Researcher: I have a nanobody designed against inorganic pyrophosphatase from Actinomycetes, with both chains numbered sequentially.

Target: MTGTSDRYFAALDELVGTSRVVIDRPAGTAHPRVPQAIYPLDYGYLDGTTGGDGDGIDVFVGVEEGLGVVGVLLTADVAKRDVEVKVLLDCSALEIVAARAFVSEVLEIGGVLVRRSPEREQAG

Starting design: EVQLVESGGGLVQAGGSLRLFCAASGFTLSNVLAAWLRQAPGKRREWVALIDAGGSTYYADSVKDRFTISRDNAKNTVSLQMNSLKPEDTAIYFCARKDPGGGLLWGQGTQVTVSS

Structure prediction before any mutation:
């Protein structure tokens, strides 16, 4: 069964490619409701899309320009009573770990990492 | 005007230790993502260790439990303690920090050579 996760990430590629990425929580700034929680990476949203909270789809942006969508964090936040998808854009492997840890350990909300399949795995 | 300068590299026997230092001028290393990356001949540059903007640390599996990244805000430095060095750790090591305009600001690198 090939192509199911490929279709999901291909759709995210298109959403990213046709939307403006807006960084409204730069790395090093405090979370608006949890002041001790410092964003580990640039964080923002895809302008022109609709995410779980009614604003644009959330995105963590890493420093590996051109790498593209490498995965998502699926979050469930009991305090906000919502579930969201947070796109991992241009994130190195260590930046992915940092983003997941921020959500799960610093903000203490439920988060599941879904990594995009590496191209080399399919090519052999 | 803005610089990252790595130091502490050199030749060391397998099993030995080195401590790399990264000094910043023109930028602070406090509350920003900083990292050590390395590049061996013929290989892609790889992420070795990361200290995120909130101060948490993360490591590549190949160096976990042997390397420690730390930050000294008073000296505006980031360091990498490397223990139990192996020949496969031979590489040019680069200090990097998050560039406000996107991507990374890099140093020139420091050579680490581990002989068997």
């Amino acid at each position: 069964m090939t192509g199911t996760s490929d279709r999901y990430f291909a759709a995210l590629d298109e959403l990213v490619g046709t939307s403006r990425v807006v960084i409204d929580r730069p790395a090093g700034t405090a979370h608006p409701r949890v002041p001790q929680a410092i964003y580990p990476l640039d964080y923002g949203y895809l302008d022109g899309t609709t995410g779980g909270d009614g604003d644009g789809i959330d995105v963590f942006v890493g420093v590996e320009e051109g790498l593209g969508v490498v995965g998502v964090l699926l979050t469930a936040d009991v305090a906000k009573r919502d579930v969201e998808v947070k796109v991992l854009l241009d994130c190195s492997a260590l930046e992915i770990v940092a983003a997941r840890a921020f959500v799960s350990e610093v903000l203490e909300i439920g988060g599941v990492l879904v990594r995009r399949s590496p191209e080399r795995e399919q090519a052999g | 005007e803005v610089q990252l300068v790595e130091s502490g590299g050199g030749l060391v026997q397998a099993g030995g230790s080195l401590r790399l230092f990264c000094a910043a001028s023109g930028f602070t290393l406090s509350n920003v993502l900083a990292a050590w990356l390395r590049q061996a001949p013929g290989k892609r540059r790889e992420w070795v260790a990361l200290i995120d903007a909130g101060g948490s640390t993360y490591y590549a599996d190949s160096v976990k439990d042997r390397f420690t990244i730390s930050r000294d805000n008073a000296k505006n430095t980031v360091s990498l303690q490397m223990n139990s060095l192996k020949p496969e750790d031979t590489a040019i090591y680069f200090c990097a920090r998050k560039d406000p305009g996107g991507g990374l600001l890099w140093g020139q690198g420091t050579q680490v050579t581990v002989s068997s």

How does it sit?

Modeller: All structures and binding effects here are computed, with nothing made or measured. The binder's Leu33, Trp47, Leu50 and Tyr58 cover a target helix bearing Leu94, Glu95, Val97 and Ala98. Trp47, a framework residue, also reaches the target's Val63 and Ser92 and hydrogen-bonds to its Glu64.

The binder's Asp52 and Ala53 in CDR2 rest on the target's loop residue Pro40. In CDR3, Lys98 forms a salt bridge with the target's Asp42 and joins Leu104 against the target's Val63.

Researcher: Does Ala53Leu do anything to binding?

Modeller: Yes, it is predicted to weaken it greatly. The alanine fits against the target's Ala27 and Pro40, whereas the leucine mutant finds no reliable binding mode. A branched side chain may be awkward so close to those loops.

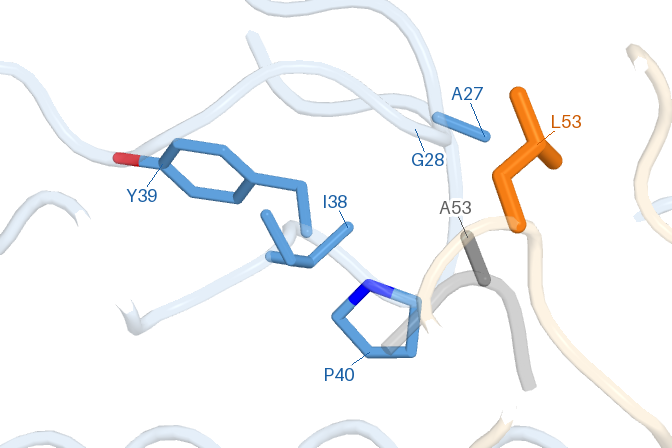
Ala53Leu near the target's Ala27, Ile38 and Pro40, with the old side chain gray, the new one orange and target residues blue. In every panel, a dashed line is a polar contact in that particular model; only those that persist from model to model count as bonds in the text.

Researcher: Would Ser30Ile count as affinity-maturing?

Modeller: No, predicted affinity stays about flat. Neither side chain makes lasting contact with the target from this CDR1 position, so the added hydrophobic surface apparently has nothing to cover. We keep the serine.

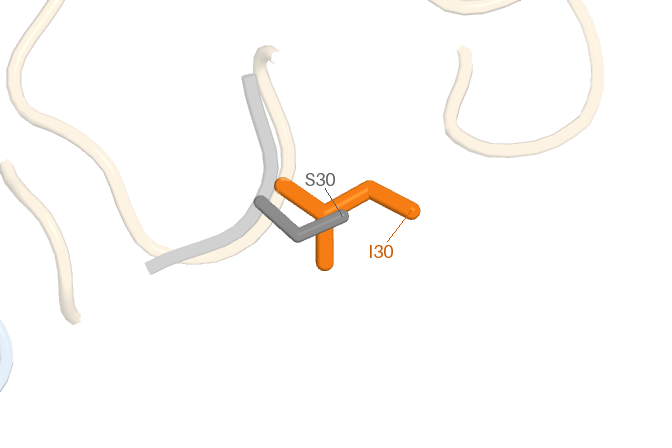
Ser30Ile, with no target residue near enough to draw.

Researcher: Suppose Lys98Arg were present. Would this be a poorer binder?

Modeller: Yes, a far poorer one in the prediction. The lysine pairs with the target's Asp42 while lying against Val63, but with arginine no convincing complex emerges. Both are positive, so the site probably demands a particular shape as well as charge.

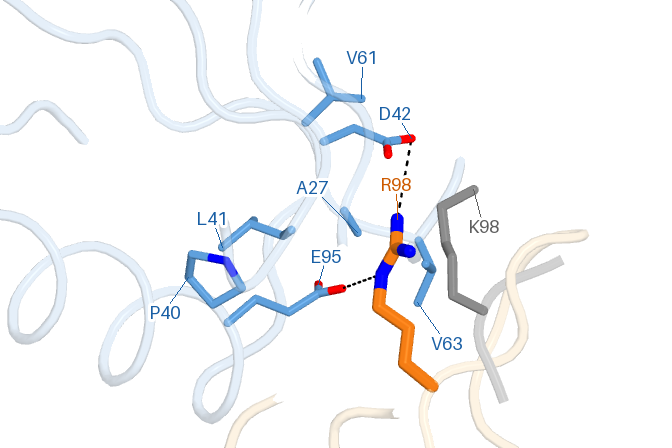
Lys98Arg among the target's Asp42, Val63 and Glu95.

Researcher: Does Tyr58Arg help or hurt?

Modeller: It is predicted to hurt badly. This CDR2 tyrosine lies across Leu94, Val97 and Ala98 of the target helix, and the mutant has no dependable pose. A flexible, charged side chain is likely a poor cover for that nonpolar patch.

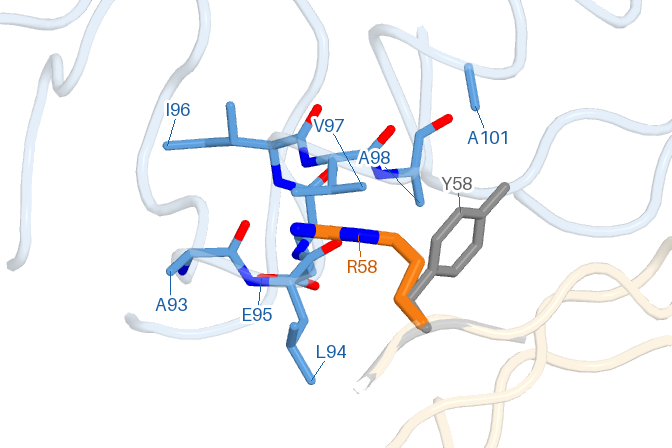
Tyr58Arg laid onto the earlier pose, beside the target's Leu94, Val97 and Ala98.

Researcher: Assuming Tyr58Asn were built, would it beat the running best?

Modeller: Probably not; it is expected to fall far short. Again the placement becomes uncertain. Asparagine is neutral, so charge alone cannot explain both results. Each replacement removes the broad ring, which this patch seems to need.

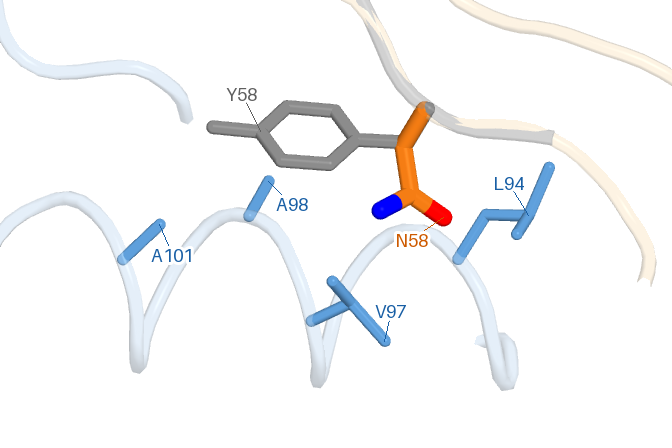
Tyr58Asn laid onto the earlier pose, facing the target's Leu94, Val97 and Ala98.

Researcher: My colleague thinks Leu104Phe binds more poorly than the running best. Is that true?

Modeller: The prediction agrees, by a wide margin. This CDR3 leucine nestles against the target's Val63, while the phenylalanine mutant has no trustworthy fit. Both are hydrophobic, so the larger, rigid ring may be the problem.

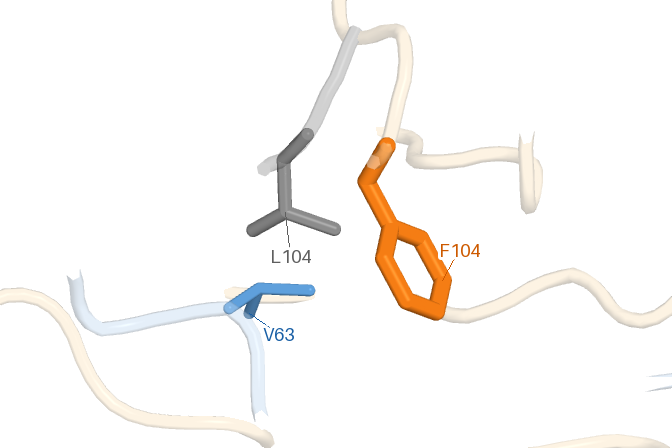
Leu104Phe next to the target's Val63.

Researcher: Does Gly54Thr affect binding at all?

Modeller: Yes, modelled binding weakens sharply. The glycine only grazes the target's Ile38, yet threonine leaves the complex ill-defined. So light a contact explains little; perhaps the CDR2 turn needs backbone angles that glycine adopts easily.

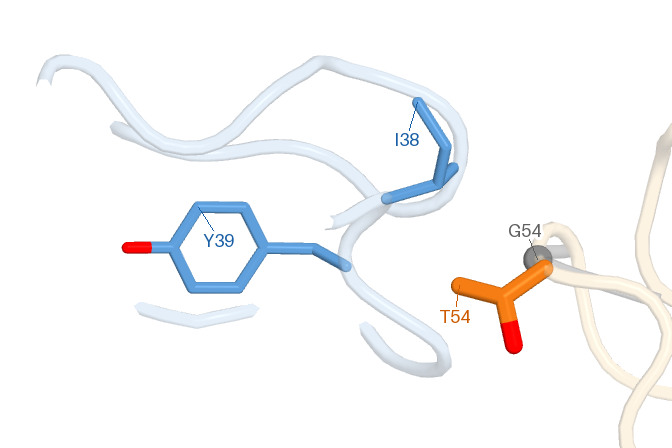
Gly54Thr laid onto the earlier pose, near the target's Ile38 and Tyr39.

Researcher: Would Ala53Tyr mature affinity?

Modeller: No, it erodes predicted affinity. Tyrosine keeps the contact with the target's Ala27 and adds Gly28, but gives up Pro40. It does less harm than the smaller leucine, so size is not the whole story, though neither seems to fit as alanine does.

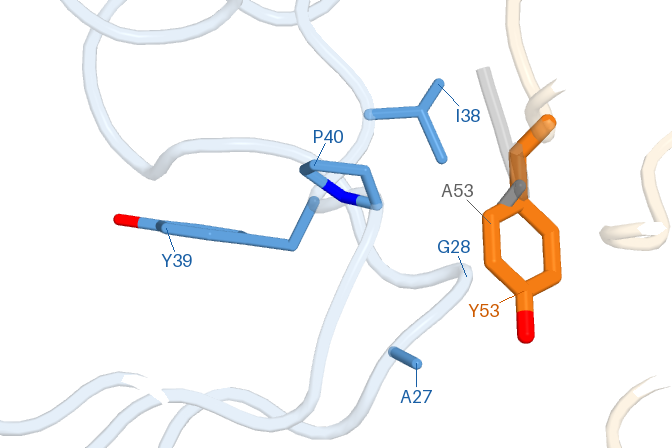
Ala53Tyr beside the target's Ala27, Gly28 and Pro40.

Researcher: Suppose we had Leu33Tyr. Would binding be poorer?

Modeller: No, it is predicted to be better. The CDR1 leucine rests against the target's Glu95. Tyrosine keeps that contact, adds a hydrogen bond to the glutamate and reaches the target's Leu41. A ring tipped with a hydroxyl plausibly suits these mixed nonpolar and acidic surroundings. Although the binder's Ala53 loses touch with the target's Ala27, this mutant becomes the running best.

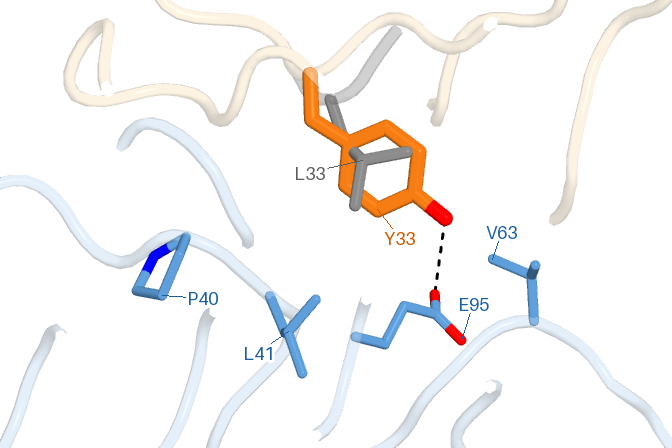
Leu33Tyr with the target's Pro40, Leu41, Val63 and Glu95.

Researcher: Does adding Ala34Met help or hurt?

Modeller: It helps, according to the prediction, and is carried forward. Neither residue has a persistent target contact. This CDR1 position usually points into a nanobody's core, so methionine may support the loops from within. Elsewhere, the binder's Ala53 packs against the target's Ala27 and Pro40 and gains a backbone-to-backbone hydrogen bond with Pro40, while Trp47 loses a contact with the target's Glu95.

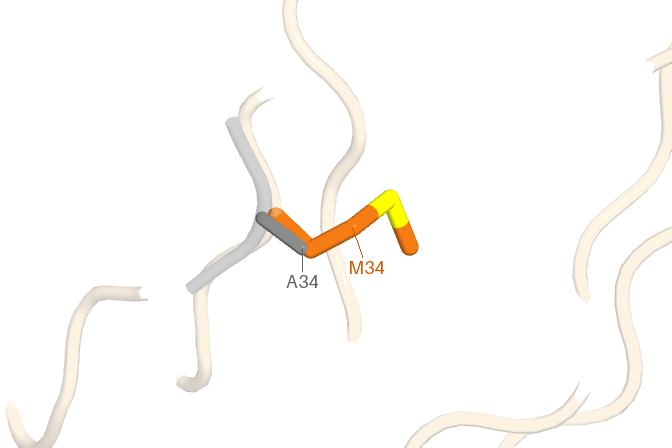
Ala34Met, with no target residue within drawing range.

Researcher: If Tyr33Leu/Lys98Arg/Gly101Pro were built, would it beat the running best?

Modeller: Probably not; the model puts it far behind, with no credible pose. The mutations remove Tyr33's hydrogen bond to the target's Glu95, replace the lysine paired with its Asp42, and alter CDR3's Gly101, whose backbone also bonds to Asp42. Proline has no backbone NH to donate. Each is a plausible liability, and the arginine was damaging alone, but their shares cannot be separated here.

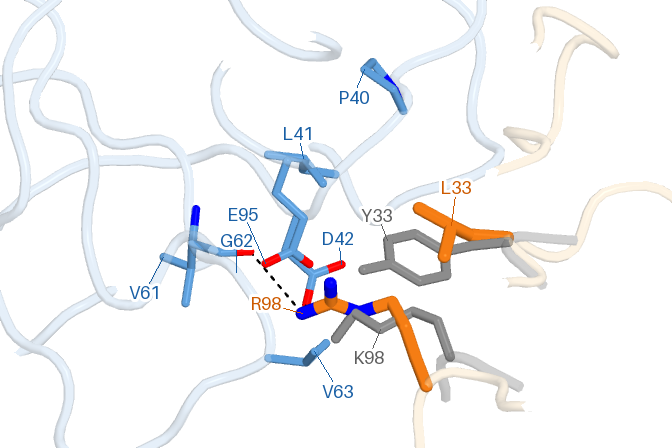
Lys98Arg and Tyr33Leu near the target's Leu41, Asp42, Val63 and Glu95.

Researcher: Is my colleague right that Gly102Lys binds more poorly than the running best?

Modeller: Yes, that is the predicted result. This CDR3 glycine skims the target's Asp42 and Val63, while lysine makes no stable contact despite the nearby acid. The binder's Tyr33 also loses the target's Leu41, and Ala53 loses its packing and hydrogen bond with Pro40. Replacing the glycine may disturb how the loops settle.

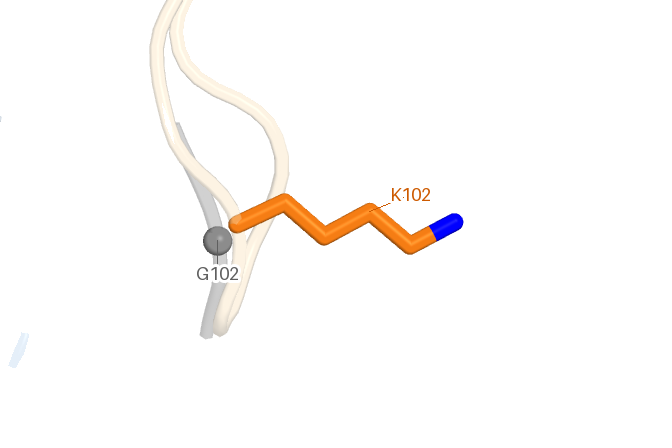
Gly102Lys, with no target residue close enough to show.

Researcher: Does Leu50Pro do anything to binding?

Modeller: Yes, it is expected to weaken it severely. The leucine meets the target's Leu94, and the mutant has no clear docking position. Proline probably both removes that hydrophobic contact and distorts the strand at the start of CDR2.

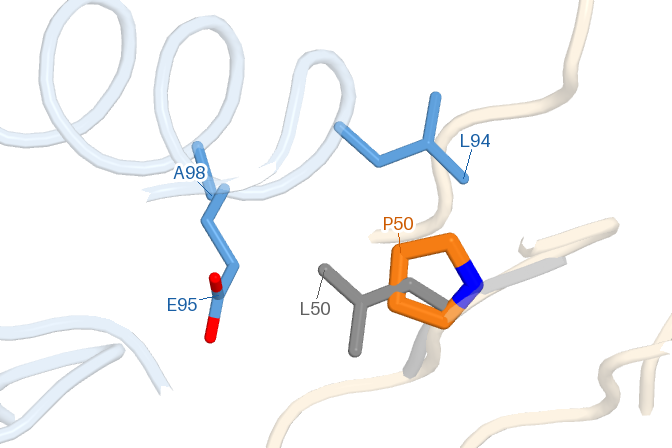
Leu50Pro laid onto the earlier pose, opposite the target's Leu94, Glu95 and Ala98.

Researcher: Would Asp52Met/Tyr59Ala/Asp99Ser be considered affinity-maturing?

Modeller: Yes, it raises predicted affinity and becomes the running best. Methionine keeps the aspartate's contact with the target's Pro40 and extends to its Ala98, two nonpolar partners. Position 59 in CDR2 only brushes the target's Leu94 before and after, as position 99 in CDR3 does its Asp42. Removing two negative charges may also ease the approach to this acidic site, but no single mutation can take the credit.

Other contacts rearrange. The binder's Trp47 packs on the target's Glu95 in place of Glu64, and Lys98 gains the target's Ala27. The binder's Ala53 loses Ala27 and its hydrogen bond to Pro40.

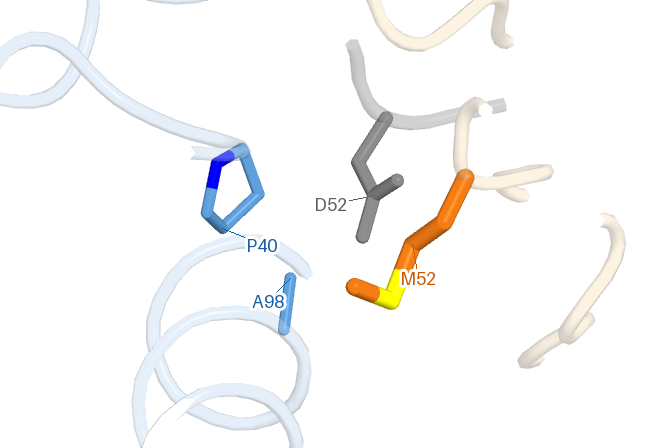
Asp52Met with the target's Pro40 and Ala98.

Researcher: Suppose Lys98His were present. Would that make a poorer binder?

Modeller: Yes, the prediction is poorer. Lysine lies against the target's Ala27 and Val63 and pairs with Asp42. Histidine, shorter and mostly uncharged, makes only glancing contacts and no salt bridge.

The binder shifts, with its Tyr33, Ala35 and Trp47 picking up the target's Pro40, Leu94 and Val97, respectively. However, Tyr33 loses Leu41 and the hydrogen bond to Glu95, and the binder's Asn31 leaves the target's Gly28. Taken with arginine, this suggests that lysine's charge and slender reach both matter.

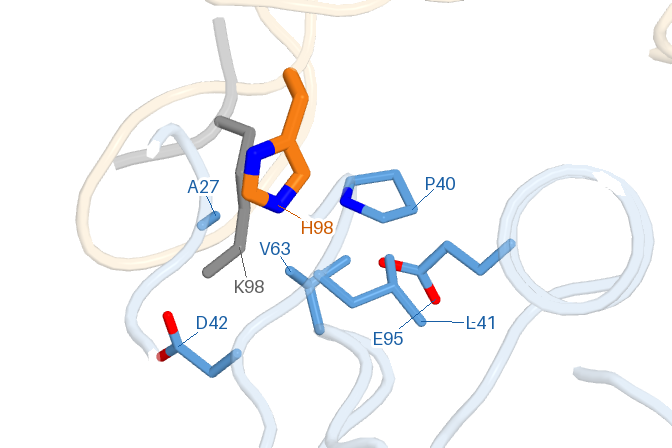
Lys98His among the target's Ala27, Asp42 and Val63.

Researcher: Does Gly101His help or hurt?

Modeller: It hurts greatly in the model. The glycine's backbone hydrogen bond to the target's Asp42 disappears, and histidine finds no steady partner. The binder's Tyr58 gains the target's Ala101, evidently without compensating. Glycine may be what lets CDR3 bring its backbone close to the aspartate.

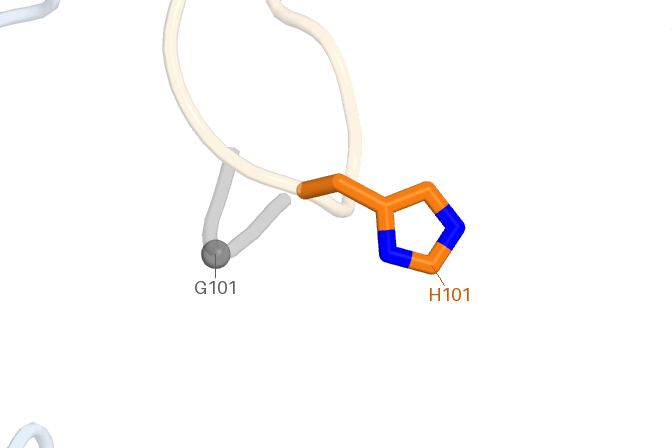
Gly101His with the old binder laid onto the new pose and no target residue near enough to draw.

Researcher: Assuming Tyr33His were built, would it outdo the running best?

Modeller: Probably not; predicted binding falls far short. Histidine holds neither of tyrosine's target partners, Leu41 and Glu95, and the binder moves. Its Asn31 loses the target's Gly28, while Trp47 loses Ser92 and the hydrogen bond to Glu64. Histidine seems to offer neither tyrosine's reach nor the original leucine's nonpolar packing.

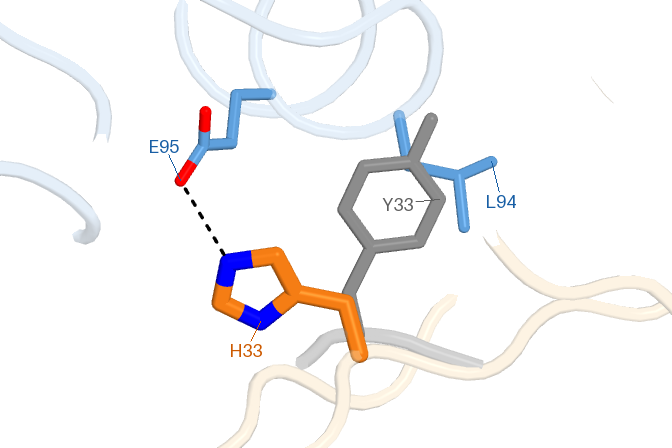
Tyr33His with the old binder laid onto the new pose, near the target's Leu94 and Glu95.

Researcher: Which design is best overall?

Modeller: The one carrying Leu33Tyr/Ala34Met/Asp52Met/Tyr59Ala/Asp99Ser. It is predicted to bind far better than the start, with a confidently modelled interface.

Final design: EVQLVESGGGLVQAGGSLRLFCAASGFTLSNVYMAWLRQAPGKRREWVALIMAGGSTYAADSVKDRFTISRDNAKNTVSLQMNSLKPEDTAIYFCARKSPGGGLLWGQGTQVTVSS

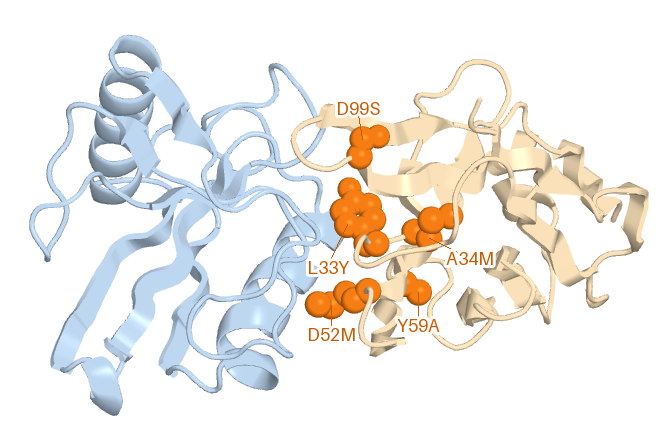
The whole final complex, with the target pale blue, the binder pale orange and side chains that differ from the start as orange spheres.

Researcher: What does this target want from a binder?

Modeller: The predictions favor nonpolar cover with well-placed partners for its acidic residues. The binder's Trp47, Leu50 and Tyr58 cover the target helix around Leu94 and Val97, and Leu104 meets the target's Val63. For the acids, the binder offers Tyr33 to Glu95, Trp47 to Glu64, and both Lys98 and the Gly101 backbone to Asp42. Methionine is favored at binder position 34, probably as internal support, and at 52, though only as part of a triple mutation with Ala59 and Ser99.

They favor keeping alanine at binder position 53 and glycines at 54, 101 and 102. They argue against proline at 50, trading the ring at 58 for a polar side chain, and lookalike swaps: arginine or histidine at 98, histidine at 33 and phenylalanine at 104.